Interviewer: Which surface does this nanobody cover on its target, the Lambda recombination protein from a viral metagenome?

Target: MKITKLDALFSRYVRLLADGRCGKCGKHVGYENLATAHFYGRIRHTVRWDIRNVVALCNPCHYWLDVNPLAKSSFMYEVLSKEEIRELNRIANLTTKDYPIDKEALVKKFREGIKRLWEE

Starting nanobody: QVQLVESGGGLVQSGDSLRLSCTASGRILGPTILGWYRQAPGKRRELVADIFGGGSPRYADSVKGRFTISRDNTKDTVYLQMNSLKPEDTAVYYCNAYRFAGYEDYWGKGTQVTVSS

Here is the predicted structure of the unmutated complex.
């Protein structure tokens, strides 16, 4: 399974869940104008496809958080509970040997989720 | 467990106003879309209005100009002011909260609004 295919599928799923809204400014910009932003960077494969680790953002909000690390950290605490942040931090500091990622299970999960959201 | 409790429904005449309110019984953490949906007998549940943070509200075309959604900026409470009510507004109105982190969905039990001609 190519990582780029799983990334694309995950991003599609997250953007559909967002129903066209930016998770920071609240503007309804539409599905095509959302990006999937990661709290812990994509290099951390243990949390790369974890829905708690992402938020759909419009392009201006996404860029602002990318260039303002303190603002991004502050936003994370606004969006996630302390428990969610603690658990994400724990998992993000594991290797994929210690926290294996079943990419095929993720593909199935996201495809089924996308199908359900399209039927709404 | 979060529970949403609607109030303010009732039987009114065409042209009257009603104000619905919805309060969460528990804390909903993080940014949340708060909204109202309605379902008339034999019809699908449809969006009436929603609001995210202090952002722009969204309204169904059938209620634009007549209904106003608002939220208390200090609480997880949302209101729907319904003016110039019509018989076609007759439905069960459901409060909805959609938590943006983790994308969790919460629904109230609904409150009946009946508009007689």
């Amino acid at each position: 399974m190519k990582i780029t295919k799983l990334d694309a599928l995950f991003s599609r799923y997250v953007r559909l869940l967002a129903d066209g809204r930016c998770g920071k400014c609240g503007k309804h910009v539409g599905y095509e104008n959302l990006a999937t932003a990661h709290f812990y960077g994509r290099i951390r494969h243990t949390v790369r496809w974890d829905i708690r680790n992402v938020v759909a953002l419009c392009n201006p909000c996404h860029y602002w958080l990318d260039v303002n690390p303190l603002a991004k950290s502050s936003f994370m605490y606004e969006v996630l509970s302390k428990e969610e942040i603690r658990e994400l931090n724990r998992i993000a500091n594991l290797t994929t040997k210690d926290y294996p990622i079943d990419k095929e299970a993720l593909v199935k999960k996201f495809r089924e989720g996308i199908k359900r959201l399209w039927e709404e | 467990q979060v529970q949403l409790v609607e109030s303010g429904g009732g039987l009114v005449q065409s042209g009257d106003s009603l104000r619905l309110s919805c309060t969460a019984s528990g804390r909903i953490l993080g940014p949340t879309i708060l909204g109202w949906y309605r379902q008339a007998p034999g019809k699908r549940r449809e969006l009436v209005a929603d609001i995210f943070g202090g952002g722009s509200p969204r309204y169904a075309d059938s209620v634009k100009g007549r209904f106003t959604i608002s939220r208390d900026n200090t609480k997880d409470t949302v209101y729907l002011q319904m003016n110039s009510l019509k018989p076609e507004d007759t439905a069960v109105y459901y409060c909805n909260a959609y938590r943006f982190a983790g994308y969790e969905d919460y629904w109230g039990k609904g409150t009946q609004v009946t508009v007689s001609s």

Designer: A helix carrying target V14, L17 and A18, the loop from D19 to H28, and a patch around V55 and V79. Numbering is sequential along each chain, not an antibody scheme. All structures and binding effects here are computed predictions, not measurements.

Interviewer: The first trial is I33A/Y103K. Binder I33 touches target R21, while Y103 meets target V14, L17, A18, I51 and A56. Better or worse than the start, our initial reference?

Designer: Worse; predicted binding drops. No reliable pose emerges. Lysine may suit that greasy patch poorly.

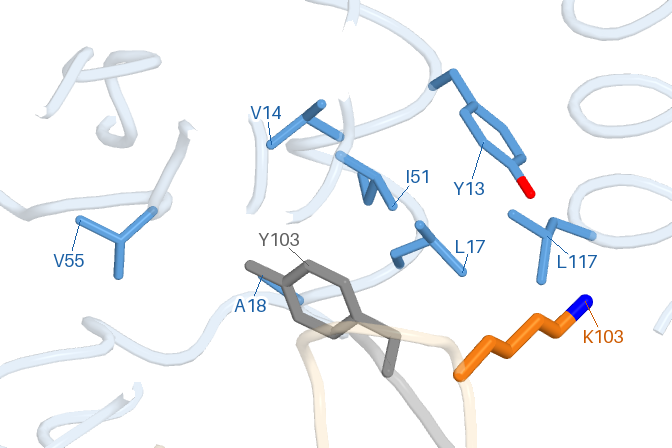
Y103K near target V14, L17 and I51, with the old side chain gray, the new orange and the target blue. Dashes in these pictures mark polar contacts in a single prediction; the description keeps to bonds found in a majority of the models.

Interviewer: In F52S/R99Y, binder F52 lies against target G23 and G26, and R99 salt-bridges target E84. Does this hurt?

Designer: Yes, predicted binding suffers. The placement is uncertain, though tyrosine cannot keep the salt bridge.

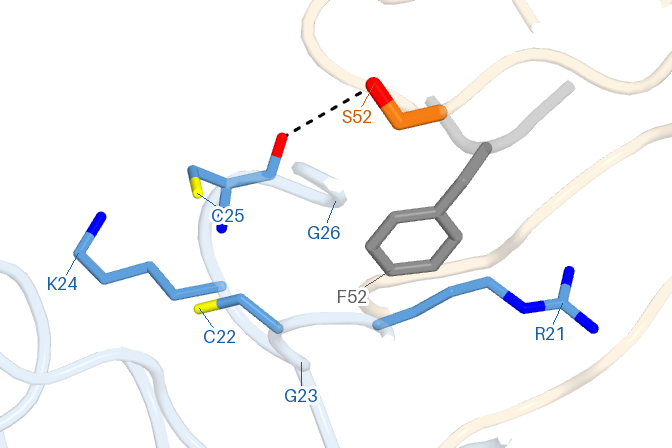
F52S beside target G23 and G26.

Interviewer: How does D50E/F52M compare? Binder D50 pairs with target R21, and F52 covers the target's glycines.

Designer: It is predicted to bind worse, with no dependable pose. Glutamate keeps the charge, so its extra length may matter, or the methionine may.

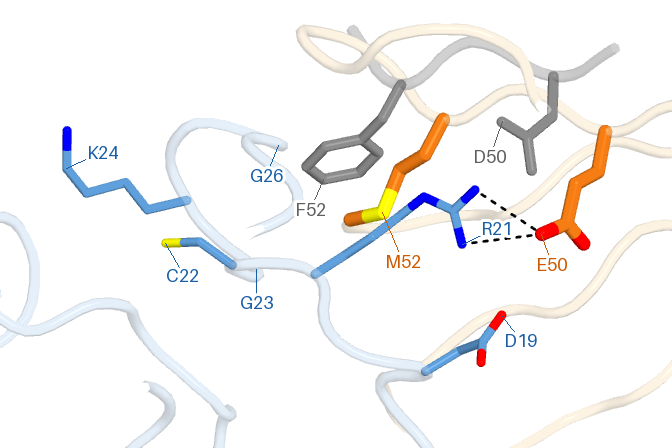
D50E/F52M near target R21 and G23.

Interviewer: Binder P31 and A101 both touch target V79. Does binding rise after P31S/A101V?

Designer: Yes, sharply in the prediction, making this the reference. S31 keeps V79 and hydrogen-bonds to the target's G23 backbone. V101 reaches target F39, V55, V79 and L80, while binder L29 settles on V79, L80 and S81. Fuller hydrophobic packing and the new bond may both contribute.

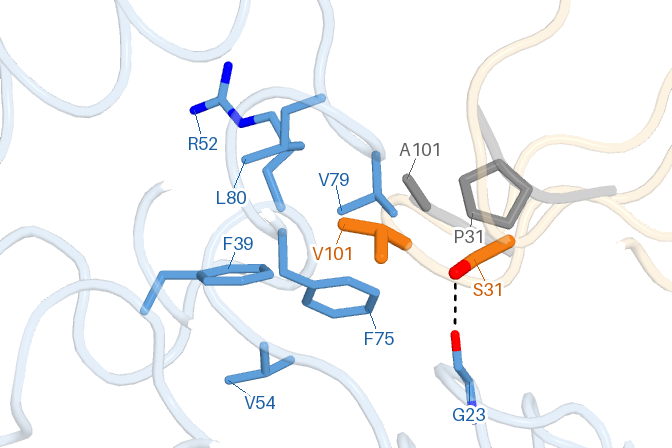
P31S/A101V among target G23, F39, V79 and L80.

Interviewer: Should I expect a boost from I33V/Y103F? Binder I33 contacts target R21, and Y103 now contacts target V14, L17 and I51.

Designer: Yes, a boost is predicted, and both mutations carry forward. V33 only grazes R21, while F103 meets V14, L17 and A18. Shedding the hydroxyl plausibly suits this nonpolar helix face.

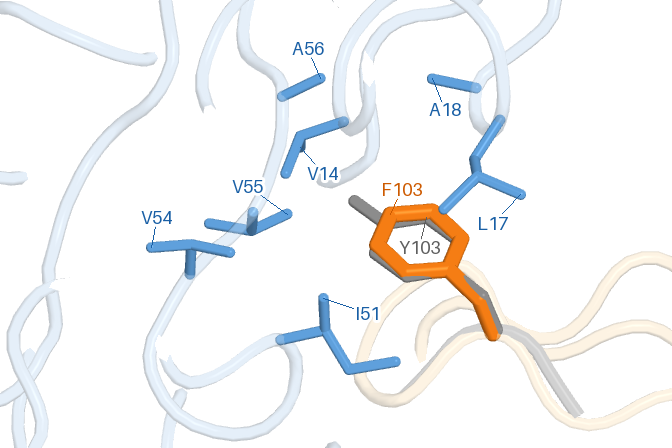
Y103F beside target V14, L17 and A18.

Interviewer: Binder G30 shares a backbone hydrogen bond with target E78, and S31 touches target G23 and V79. What is your estimate for G30A/S31Y?

Designer: It likely impairs binding. A30 keeps its bond, and Y31 touches target K24, F75, E78 and V79 but loses the G23 bond. That bond may outweigh added bulk.

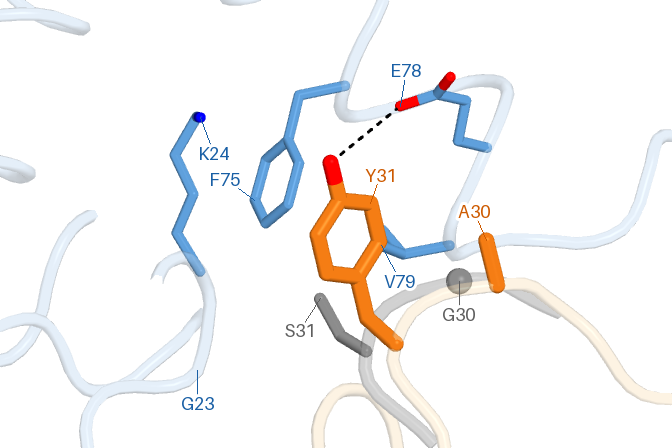
G30A/S31Y near target K24, F75 and E78.

Interviewer: With G54R/F100L, binder G54 skims target C25, and F100 rests on target A18, R21 and G23. Better or worse?

Designer: Better, by prediction, so this becomes the reference. R54 forms a backbone hydrogen bond with C25, despite target K27's like charge nearby. L100 keeps R21 and G23, and binder S56 and R58 gain contact with target H28. CDR2 may simply sit better.

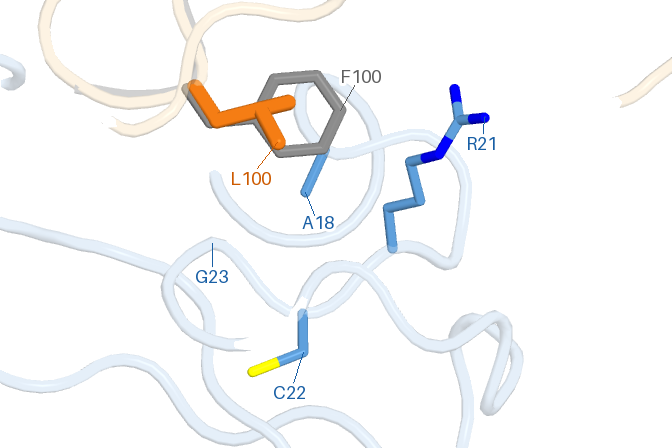
F100L beside target R21 and G23.

Interviewer: Does L29I/S31D hurt? Binder L29 covers target V79, L80 and S81, and S31 bonds to target G23.

Designer: Yes, predicted binding suffers badly, with no trustworthy pose. Aspartate near target E78 could be unfavorable, though isoleucine's branching might also matter.

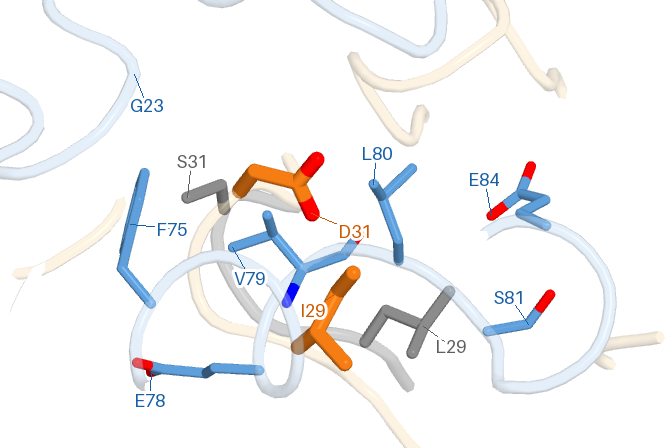
L29I/S31D laid onto the earlier pose, near target G23, E78 and V79.

Interviewer: In L29E/R54W, binder L29 sits on that same patch and R54 bonds to target C25. How does it compare?

Designer: It models as a weaker binder. E29 keeps V79 and L80 but approaches target E84, suggesting repulsion, and W54 makes no lasting contact.

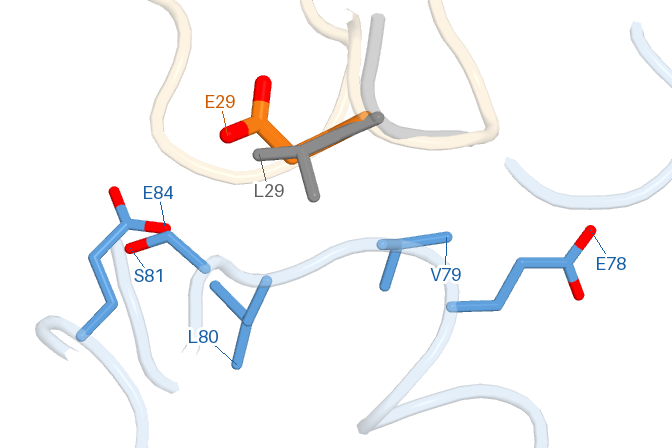
L29E near target V79, L80 and E84.

Interviewer: Binder Y98 hydrogen-bonds to the target's L17 backbone, and V101 touches target V55, V79 and L80. Does Y98K/V101L raise binding?

Designer: No, predicted binding falls steeply. K98 finds no stable partner, and L101 moves to target V14, L17 and A18, keeping V55. Leucine may be too long for valine's niche.

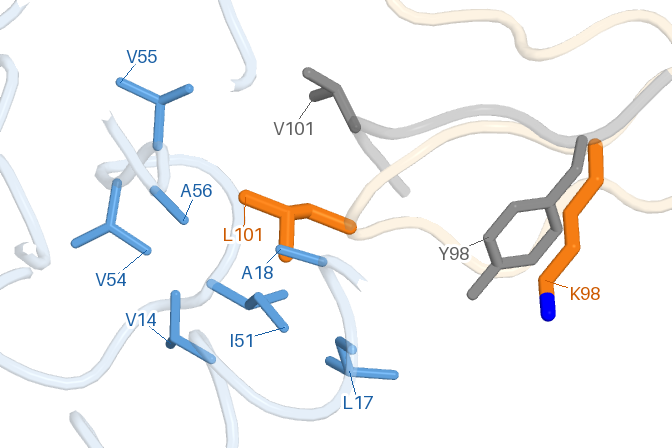
Y98K/V101L near target L17 and V55, with the old binder laid onto the new pose.

Interviewer: Should R58Y/V101M give a boost? Binder R58 salt-bridges target D19 and touches H28; V101 occupies that niche.

Designer: No, expect a large decline. The pose shifts, Y58 keeps only H28, and M101 lands on target V14 and L17. Both the lost bridge and the longer side chain at 101 are suspects.

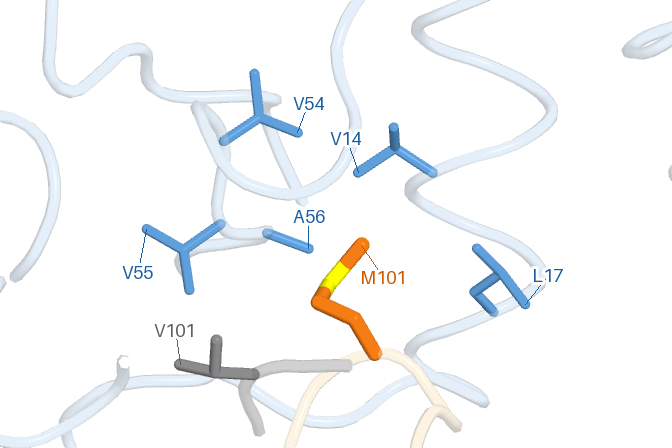
V101M near target V14 and L17, with the old binder laid onto the new pose.

Interviewer: Binder I51 brushes target R21, and S56 has a backbone hydrogen bond with target H28. Your estimate for I51A/S56Y?

Designer: It likely maintains binding, so the reference stays. A51 remains marginal, and Y56 adds target R21, G26 and K27. Losing binder R54's bond to C25 may offset that.

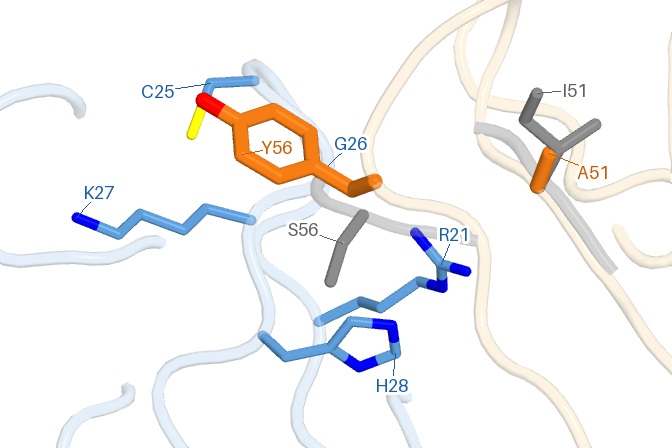
I51A/S56Y near target R21, K27 and H28.

Interviewer: Is F52G/G53D better or worse? Binder F52 covers target G23, K24 and G26, while G53 grazes target C25.

Designer: Neither; the prediction is about the same, and it isn't kept. G52 hardly reaches R21, and D53 holds no contact. The ring seems dispensable here, though the contacts don't explain why.

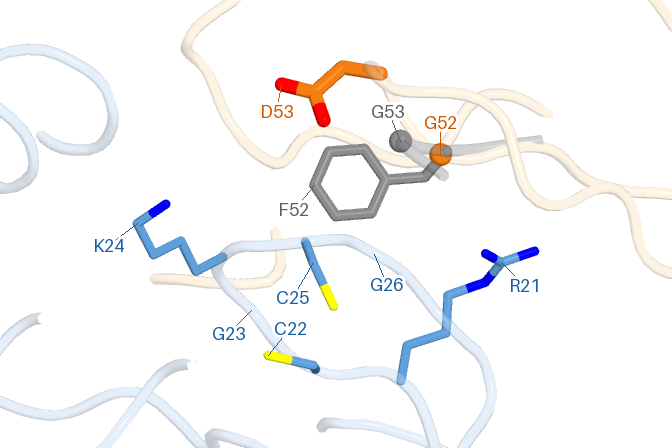
F52G/G53D along the target loop from R21 to G26.

Interviewer: Does L29F/S31E hurt? Binder L29 contacts target V79 through S81, and S31 contacts target G23 and V79.

Designer: Yes, modelled binding suffers. F29 keeps its patch and adds target E78, but E31 disengages, making glutamate the likelier cause.

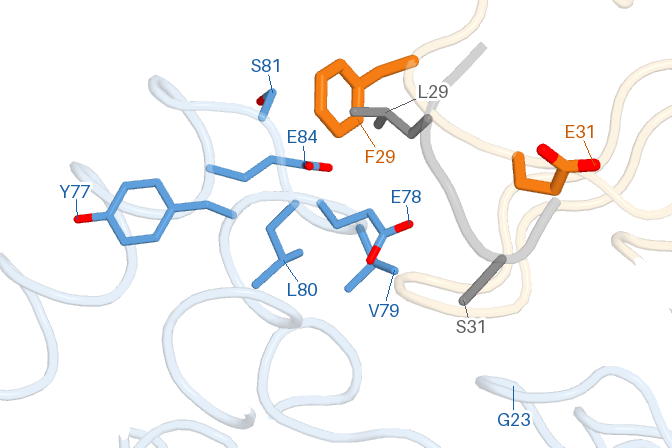
L29F/S31E near target G23, E78 and V79.

Interviewer: How does L29M/D50Y compare, given binder L29 on target V79 through S81 and D50 paired with target R21?

Designer: It is predicted to bind far worse, with no credible pose. Removing R21's acidic partner is a plausible reason.

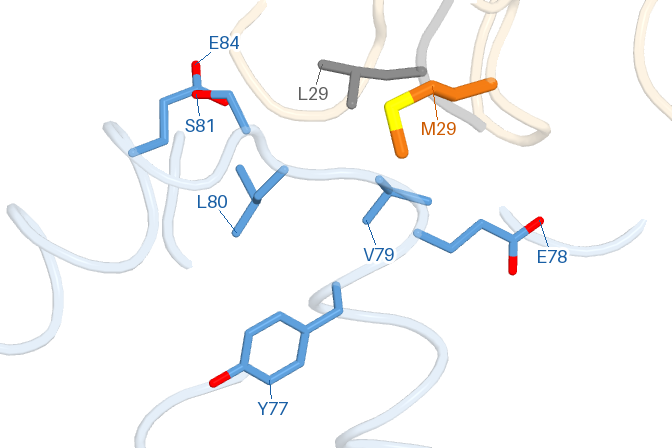
L29M laid onto the earlier pose, near target V79 and L80.

Interviewer: Binder S31 bonds to target G23, and R58 to target D19. Does binding rise with S31R/R58L?

Designer: No, it falls in the model. R31 salt-bridges target E78 and bonds to the K24 backbone, but L58 merely brushes target R21 and H28. The gains apparently cannot replace the original bonds.

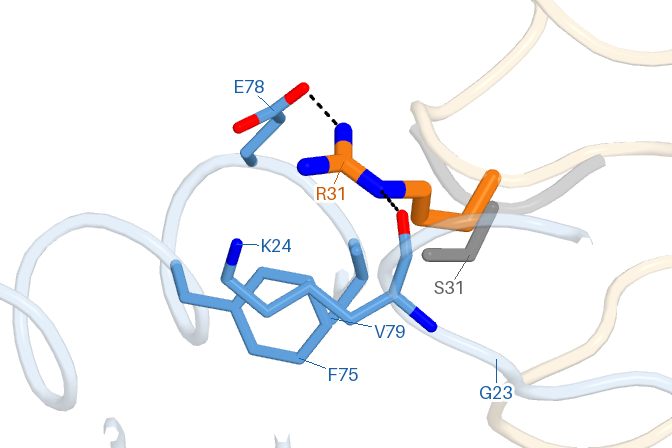
S31R near target K24 and E78.

Interviewer: Should I expect a boost from F52Y/L100T? Binder F52 touches target G23, K24 and G26, and L100 touches target R21 and G23.

Designer: No, expect a decline. Y52 gains a hydrogen bond to the G23 backbone, but T100 scarcely reaches target G23 and V55. Lost packing at 100 may dominate.

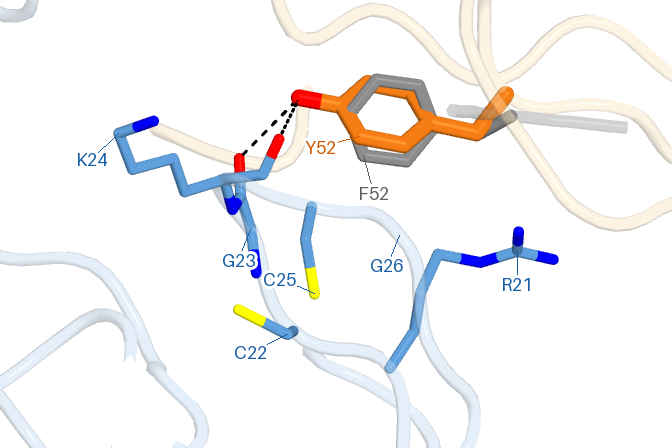
F52Y beside target R21, G23 and G26.

Interviewer: And L29D/F52Y, with binder L29 on target V79 through S81 and F52 on the target's glycine loop?

Designer: It likely impairs binding greatly. Y52 bonds to G23 again, but D29 retains only V79, and binder S31 loses its G23 bond. A short acid probably suits this patch poorly.

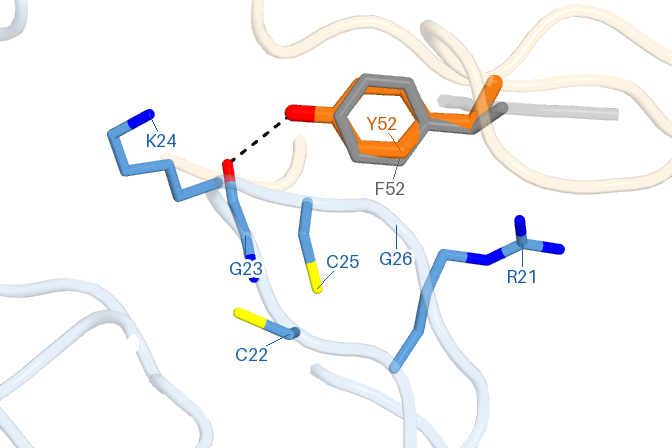
F52Y near target G23 and G26.

Interviewer: In L29Y/G102A, binder L29 covers target V79 through S81, and G102 skims target I51 and R52. Better or worse?

Designer: Neither; predicted binding is about level, and the reference stands. Y29 keeps leucine's contacts, suggesting room for a ring. A102 touches R52 and forms a backbone bond with I51, without evident benefit.

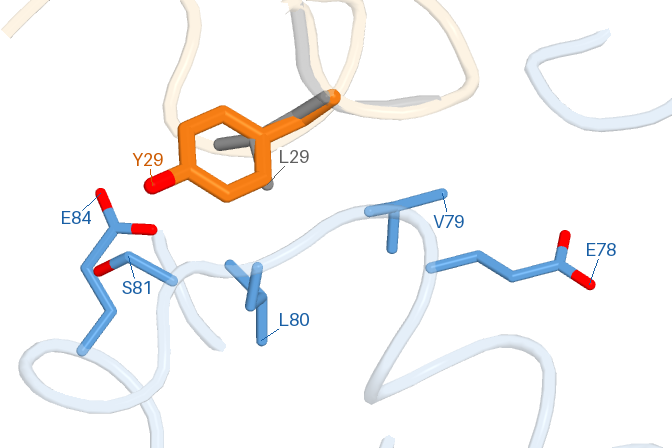
L29Y near target V79, L80 and S81.

Interviewer: Which design is best overall?

Designer: The one carrying P31S/I33V/G54R/F100L/A101V/Y103F, predicted to bind far better than the start, with a confidently modelled interface.

Final nanobody: QVQLVESGGGLVQSGDSLRLSCTASGRILGSTVLGWYRQAPGKRRELVADIFGRGSPRYADSVKGRFTISRDNTKDTVYLQMNSLKPEDTAVYYCNAYRLVGFEDYWGKGTQVTVSS

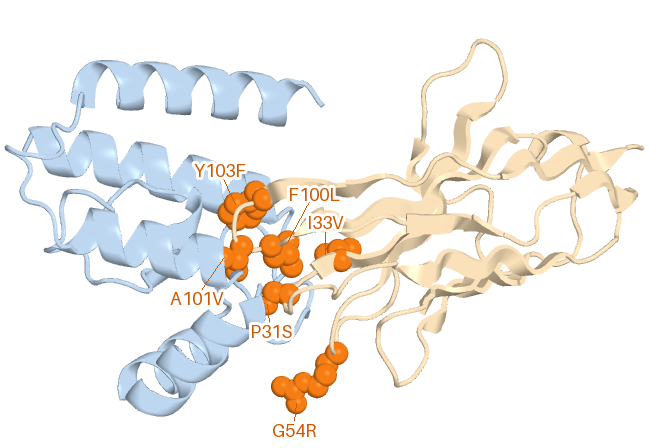
The final complex, with the target pale blue, the binder pale orange and changed side chains as orange spheres.

Interviewer: What does this target want from a binder?

Designer: Mutations came in pairs, so individual roles are inferred. The predictions favor nonpolar side chains of the right size: binder V101 against target V55, V79 and L80, leucine or perhaps tyrosine at 29 over V79 through S81, F103 on the V14 helix, and L100 against R21 and G23.

Around those, they favor a small serine at binder 31 bonding to target G23, Y98 bonding to target L17, and CDR2 backbone bonds along the target loop. They also favor keeping binder D50, R58 and R99 paired with target R21, D19 and E84, respectively. They disfavor acids at binder 29 or 31, bulk at 31, longer side chains at 101, and lysine at 98 or 103.